# Swaps in an antibody Fv against a cyanobacterial plasmid stabilization protein

A glutamate at the end of a helix sits in the middle of this site, flanked by valines and a glycine, with a hydrophobic patch and a short loop nearby. The target is a plasmid stabilization system protein from Cyanophyceae. All structures and binding outcomes here were predicted by computation, and none was measured.

Target sequence: MEVQFSKRAVRFLKKQDAKTADRIRQKILQLQSMLEVEGVIPFNELDIKKLKGQWDGYFRLRIGQIRVIFTVVAGEIEVLLIYDIDVRGSVYE

Starting Fv: VH: EVQLVESGGGLVKPGGSLKLSCAASGFTFDIYQSSWVRQSPEKRLEWVAEVWFNGSKKYYPDTLTGRFTISRDNAKNTLYLEMTSLRSEDTAMYYCASRVSGEYYWGQGTLVTVSA VL: DIVMTQSPSSLAVSVGEKVTMSCRSSQSYSSGNFLGNFLAWFQQKPGQSPKMLIYWASRRASGVPDRFTGSGSGTDFTLTISSVQAEDLAVYYCKQLKPGGTFGGGTKLEIK

HC and LC mark the antibody's heavy and light chains, each numbered sequentially. Every mutant was built on the best design so far and compared with it.

## 1. HC R99H + LC F34L

Computed binding fell sharply with HC R99H + LC F34L. HC R99, in CDR-H3, had formed a salt bridge and a backbone hydrogen bond with the central glutamate, target E38. LC F34, in CDR-L1, had rested on target S33. The mutant gave no reliable pose, and either swap could have been responsible.

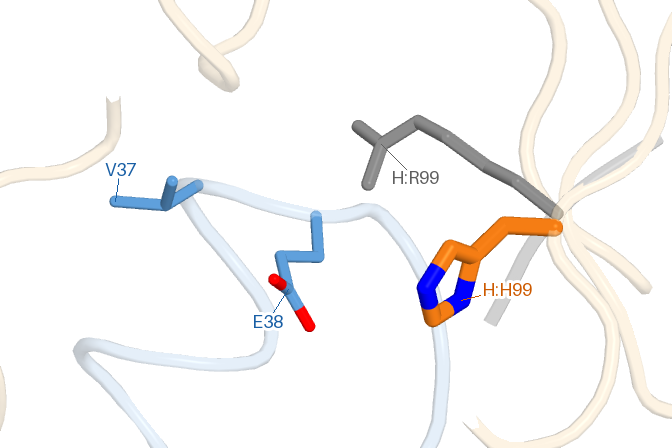
HC R99H overlaid on the earlier pose near target V37 and E38, with the old side chain gray, the new orange and the target blue. Here and below, any dashes link polar atoms that lie close in one sampled model; some don't hold up in repeat predictions, and the text doesn't count them.

## 2. LC P99L

LC P99L was predicted to bind more tightly and was kept. The CDR-L3 proline had only grazed target E36 and V37. Leucine packed against target V37 and E38 and formed a backbone-to-backbone hydrogen bond with V37. Proline lacks an amide hydrogen, so the swap probably helped through its backbone as well as its side chain.

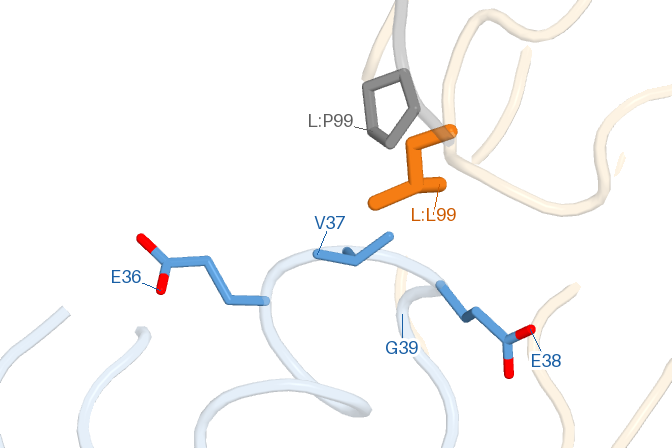
LC P99L beside target E36 to G39.

## 3. HC Q33L + HC S56D

Computed binding rose with HC Q33L + HC S56D, and both were carried forward. In CDR-H1, leucine covered target G39 and V40 as glutamine had, plausibly a better match for that nonpolar surface. In CDR-H2, serine had by then only brushed target G75, whereas aspartate hydrogen-bonded to the backbone of both A74 and G75. Neither swap could be credited alone.

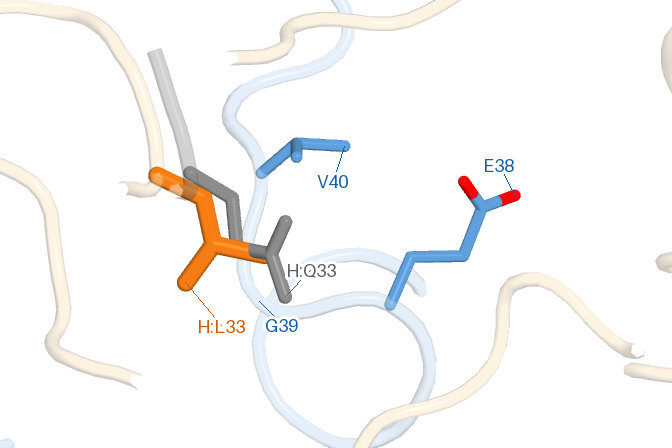
HC Q33L beside target E38, G39 and V40.

## 4. LC F34L

LC F34L alone was predicted to be strongly deleterious. The ring had been lying against target Q30 and M34, and with leucine no dependable pose emerged. This helix face seemed to need a broad aromatic side chain, and the swap may have been enough to explain mutant 1.

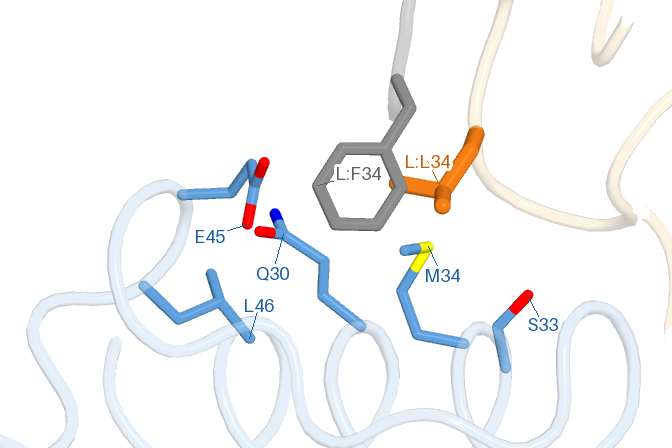
LC F34L overlaid on the earlier pose, with target Q30, S33, M34, E45 and L46.

## 5. HC L33V + LC Y29F

HC L33V + LC Y29F was predicted to bind more weakly. Valine still touched target G39 and V40, but LC F29 did not hold the tyrosine's contact with target V37. Other HC packing on target V40, F43 and F59 also disappeared, so trimming these side chains may have loosened the wider fit.

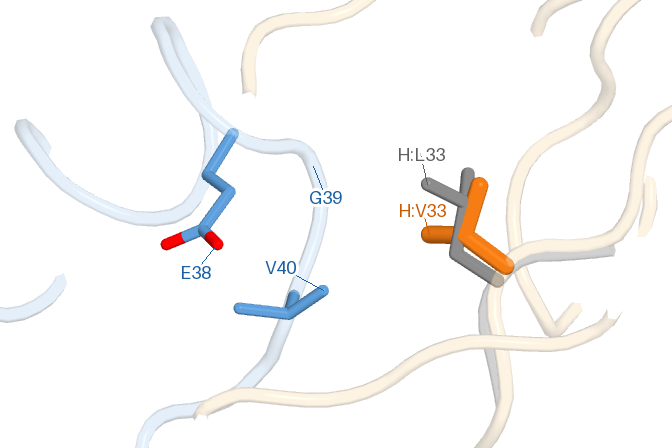
HC L33V beside target E38, G39 and V40.

## 6. HC I31R

HC I31R left computed binding about level. Isoleucine in CDR-H1 had packed on target F43 and K50, and arginine retained only F43. Its long aliphatic stem could presumably stand in against the ring.

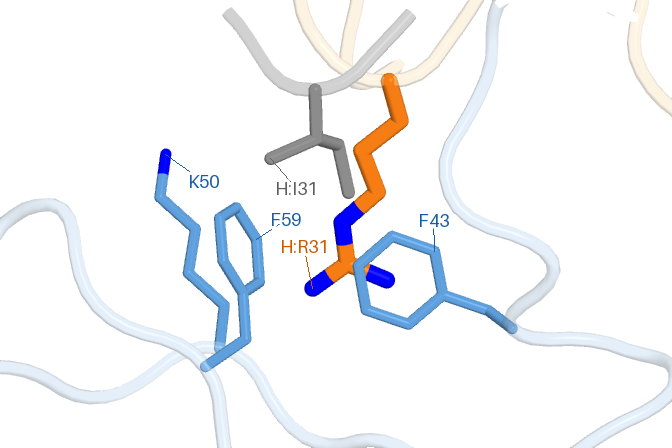
HC I31R with target F43, K50 and F59.

## 7. HC D56I

HC D56I was predicted to be neutral. Isoleucine gave up the hydrogen bonds to the backbone of target A74 and G75 but still packed on A74. Those bonds may have been worth little on balance, since an aspartate must shed water to make them.

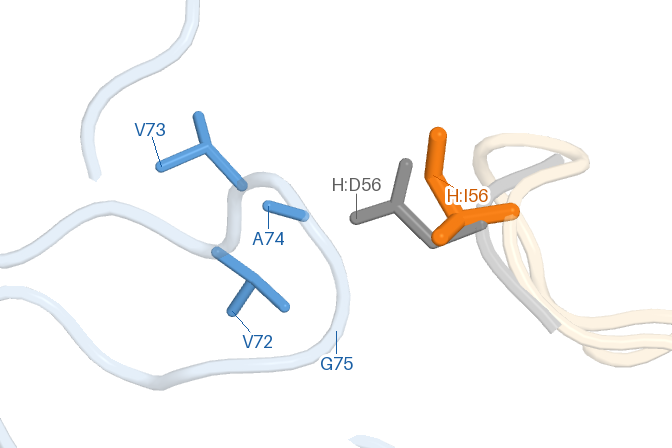
HC D56I beside target V72 to G75.

## 8. HC D56M

Computed binding hardly moved with HC D56M either. Methionine likewise traded the hydrogen bonds for packing on target A74 alone, and HC K57 lost touch with target G75. The position appeared to tolerate quite different chemistries, and aspartate stayed.

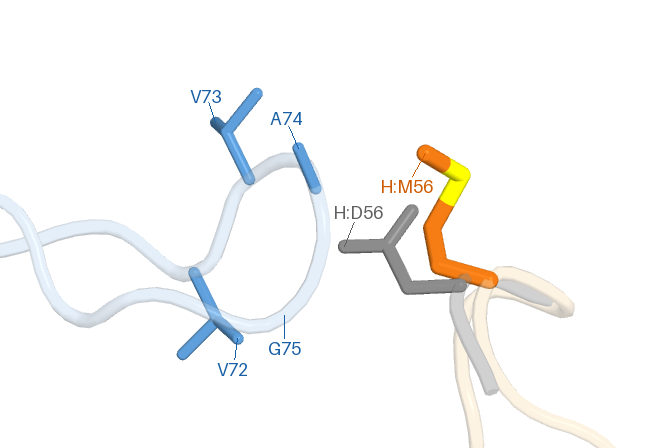
HC D56M beside target V72 to G75.

## 9. HC F53S

HC F53S sent computed binding far down. This CDR-H2 phenylalanine had sat against target I41, F59 and V72, and the mutant had no trustworthy pose. A small polar serine probably could not cover that hydrophobic patch.

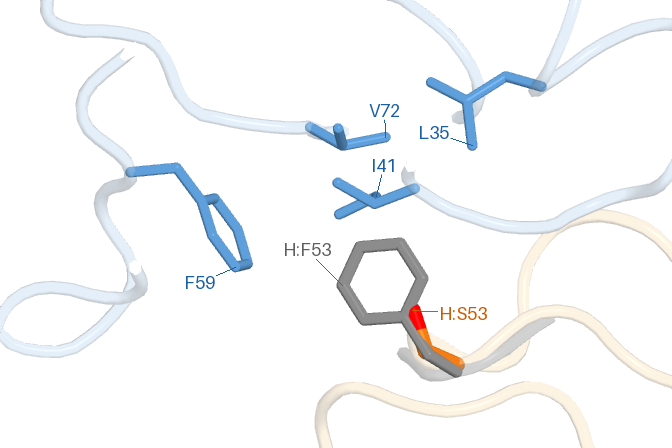
HC F53S overlaid on the earlier pose, with target L35, I41, F59 and V72.

## 10. HC D30R + LC L99R

HC D30R + LC L99R was predicted to bind much more weakly. HC D30 had formed a salt bridge with target K50. Arginine paired with target D56 instead, but placed a positive charge near that lysine. LC R99 kept the backbone bond to target V37 and added one to E36, while losing packing on V37 and G39. Repulsion and lost packing may both have contributed.

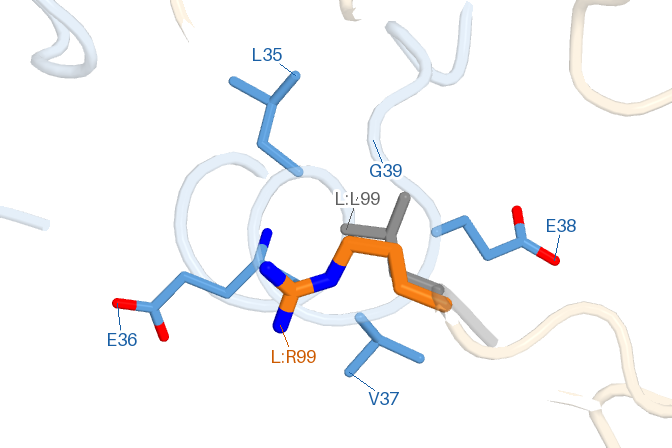
LC L99R beside target L35 to G39.

## 11. HC N54R

Computed binding went down with HC N54R. The CDR-H2 asparagine had hydrogen-bonded to the backbone of target V72. Arginine kept that bond and also reached target G57, T71 and V73, but HC D56 lost its bond to target G75 and LC L99 its packing on target V37. Fitting the longer side chain may have shifted the rest of the interface.

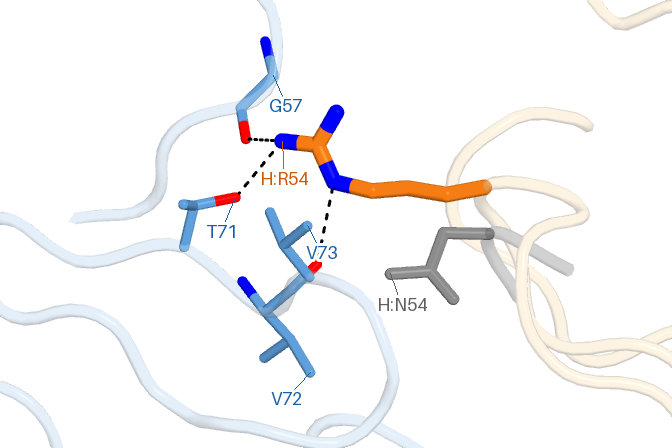
HC N54R with target G57, T71, V72 and V73.

## 12. HC N54F

HC N54F was predicted to be severely deleterious, and no convincing pose was found. Phenylalanine has no side-chain group to replace asparagine's hydrogen bond to target V72, and its ring may have crowded the strand.

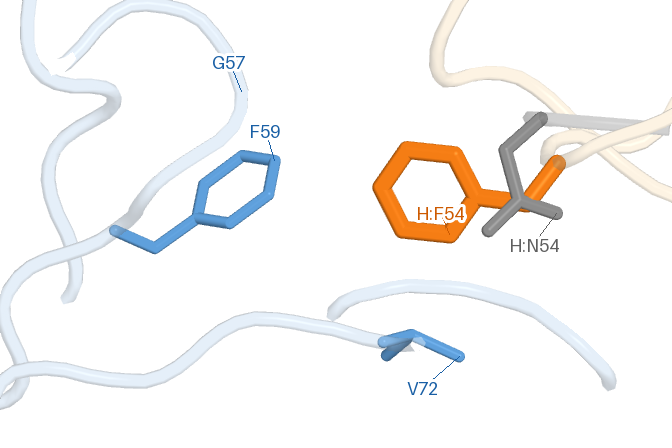
HC N54F with target G57, F59 and V72.

## 13. LC L97K

LC L97K made no appreciable difference to computed binding. The CDR-L3 leucine had scarcely reached target E38. Lysine formed a salt bridge with it, but HC R99 lost its own, so one positive partner apparently just replaced another.

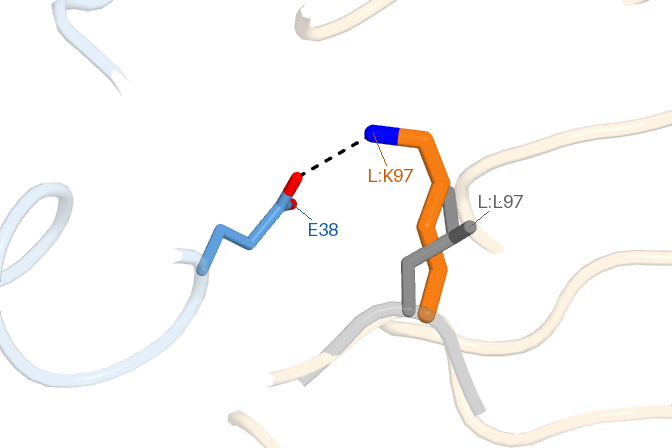
LC L97K beside target E38.

## 14. HC K57R

HC K57R was predicted to be beneficial and joined the best design so far. The CDR-H2 lysine had only packed on target G75. Arginine also hydrogen-bonded to its backbone, and HC W52 regained contact with target L35. The guanidinium group's multiple donors probably suited the exposed backbone of this loop.

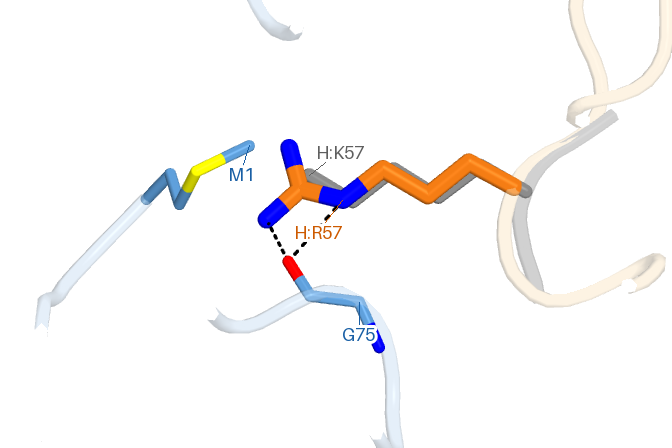
HC K57R with target M1 and G75.

## 15. HC S101E + LC L35F

Computed binding held steady with HC S101E + LC L35F. The CDR-H3 serine had hydrogen-bonded to target E45. Glutamate bonded to the backbone of target F43, N44 and E45, but sat near the like charge of E45. LC F35 packed on target E45, which leucine had only skimmed. Repulsion may have offset the added contacts, and neither swap was kept.

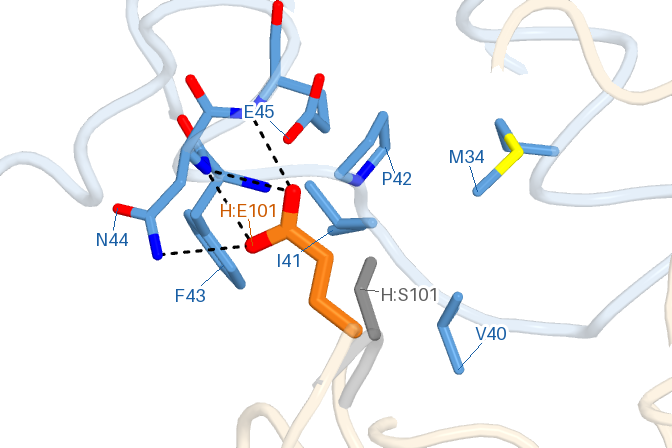
HC S101E with target M34 and V40 to E45.

## 16. HC D56S + LC N33F

HC D56S + LC N33F lowered computed binding. Serine kept the backbone bond to target G75 but not to A74. In CDR-L1, phenylalanine packed on target L29, Q30 and S33, giving up asparagine's hydrogen bonds to S33 and E38. Given the earlier tolerance at HC 56, the LC swap was the likelier cause, though it was not tested alone.

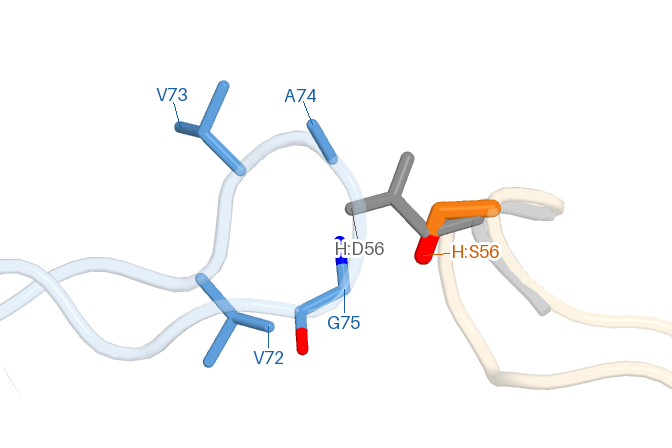
HC D56S beside target V72 to G75.

## 17. HC N54Y

With HC N54Y, computed binding dropped steeply and no reliable pose remained. Tyrosine's hydroxyl evidently did not make up for the asparagine bonded to target V72. All three replacements here were larger and fared worse, which suggested limited room.

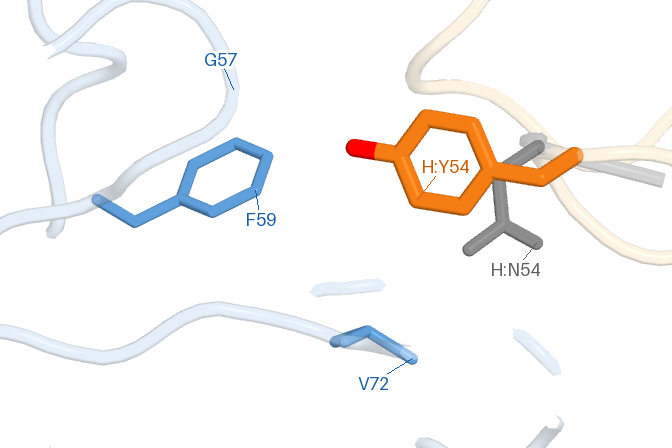
HC N54Y overlaid on the earlier pose, with target G57, F59 and V72.

## 18. HC L33I + LC L35R

HC L33I + LC L35R was predicted to bind far more weakly. Isoleucine still packed on target G39 and V40, while LC R35 found no stable contact where leucine had grazed target M34 and E45. HC R99 lost its salt bridge to target E38, though it regained a backbone bond. These modest changes did not fully explain so large a drop.

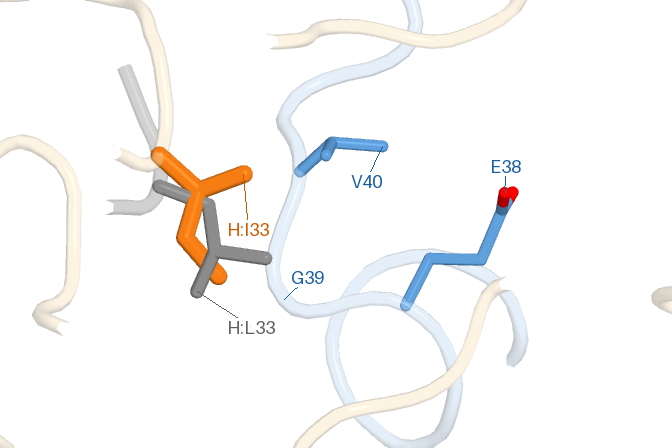
HC L33I beside target E38, G39 and V40.

## What the target wants from a binder

Mutant 14 was the best design overall, carrying HC Q33L + HC S56D + HC K57R + LC P99L. It had a confidently modelled interface and was predicted to bind far more tightly than the starting Fv.

Final Fv: VH: EVQLVESGGGLVKPGGSLKLSCAASGFTFDIYLSSWVRQSPEKRLEWVAEVWFNGDRKYYPDTLTGRFTISRDNAKNTLYLEMTSLRSEDTAMYYCASRVSGEYYWGQGTLVTVSA VL: DIVMTQSPSSLAVSVGEKVTMSCRSSQSYSSGNFLGNFLAWFQQKPGQSPKMLIYWASRRASGVPDRFTGSGSGTDFTLTISSVQAEDLAVYYCKQLKLGGTFGGGTKLEIK

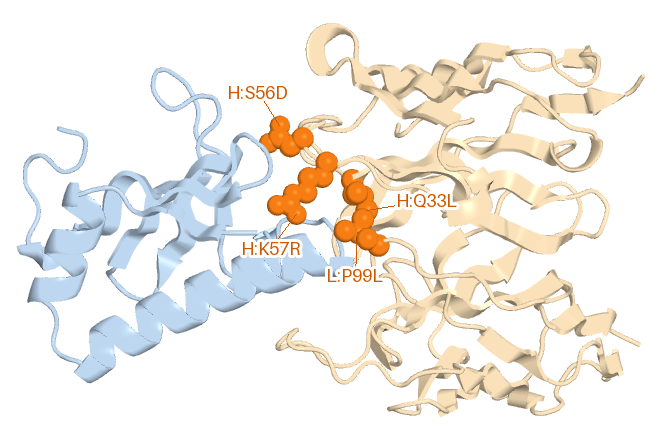
The final complex, with the target pale blue, the binder pale orange and side chains changed from the start as orange spheres.

The predictions favored aromatic rings at HC 53, on target I41, F59 and V72, and at LC 34, against the helix carrying target Q30. They favored leucine at LC 99 on target V37, a compact asparagine at HC 54 for the target V72 backbone, and arginine at HC 57 for target G75. The best design also placed HC L33 over target G39 and V40 and paired HC D30 with target K50. Target E38 had a positive partner in HC R99 and hydrogen bonds from LC N33 and LC W56. HC 31 and HC 56 were more forgiving.

The predictions argued against replacing either ring with something smaller, enlarging HC 54 and, less certainly, putting positive charge near target K50 or a beta-branched residue at HC 33. Extra contacts brought no predicted gain when they displaced existing ones or came with a like charge nearby.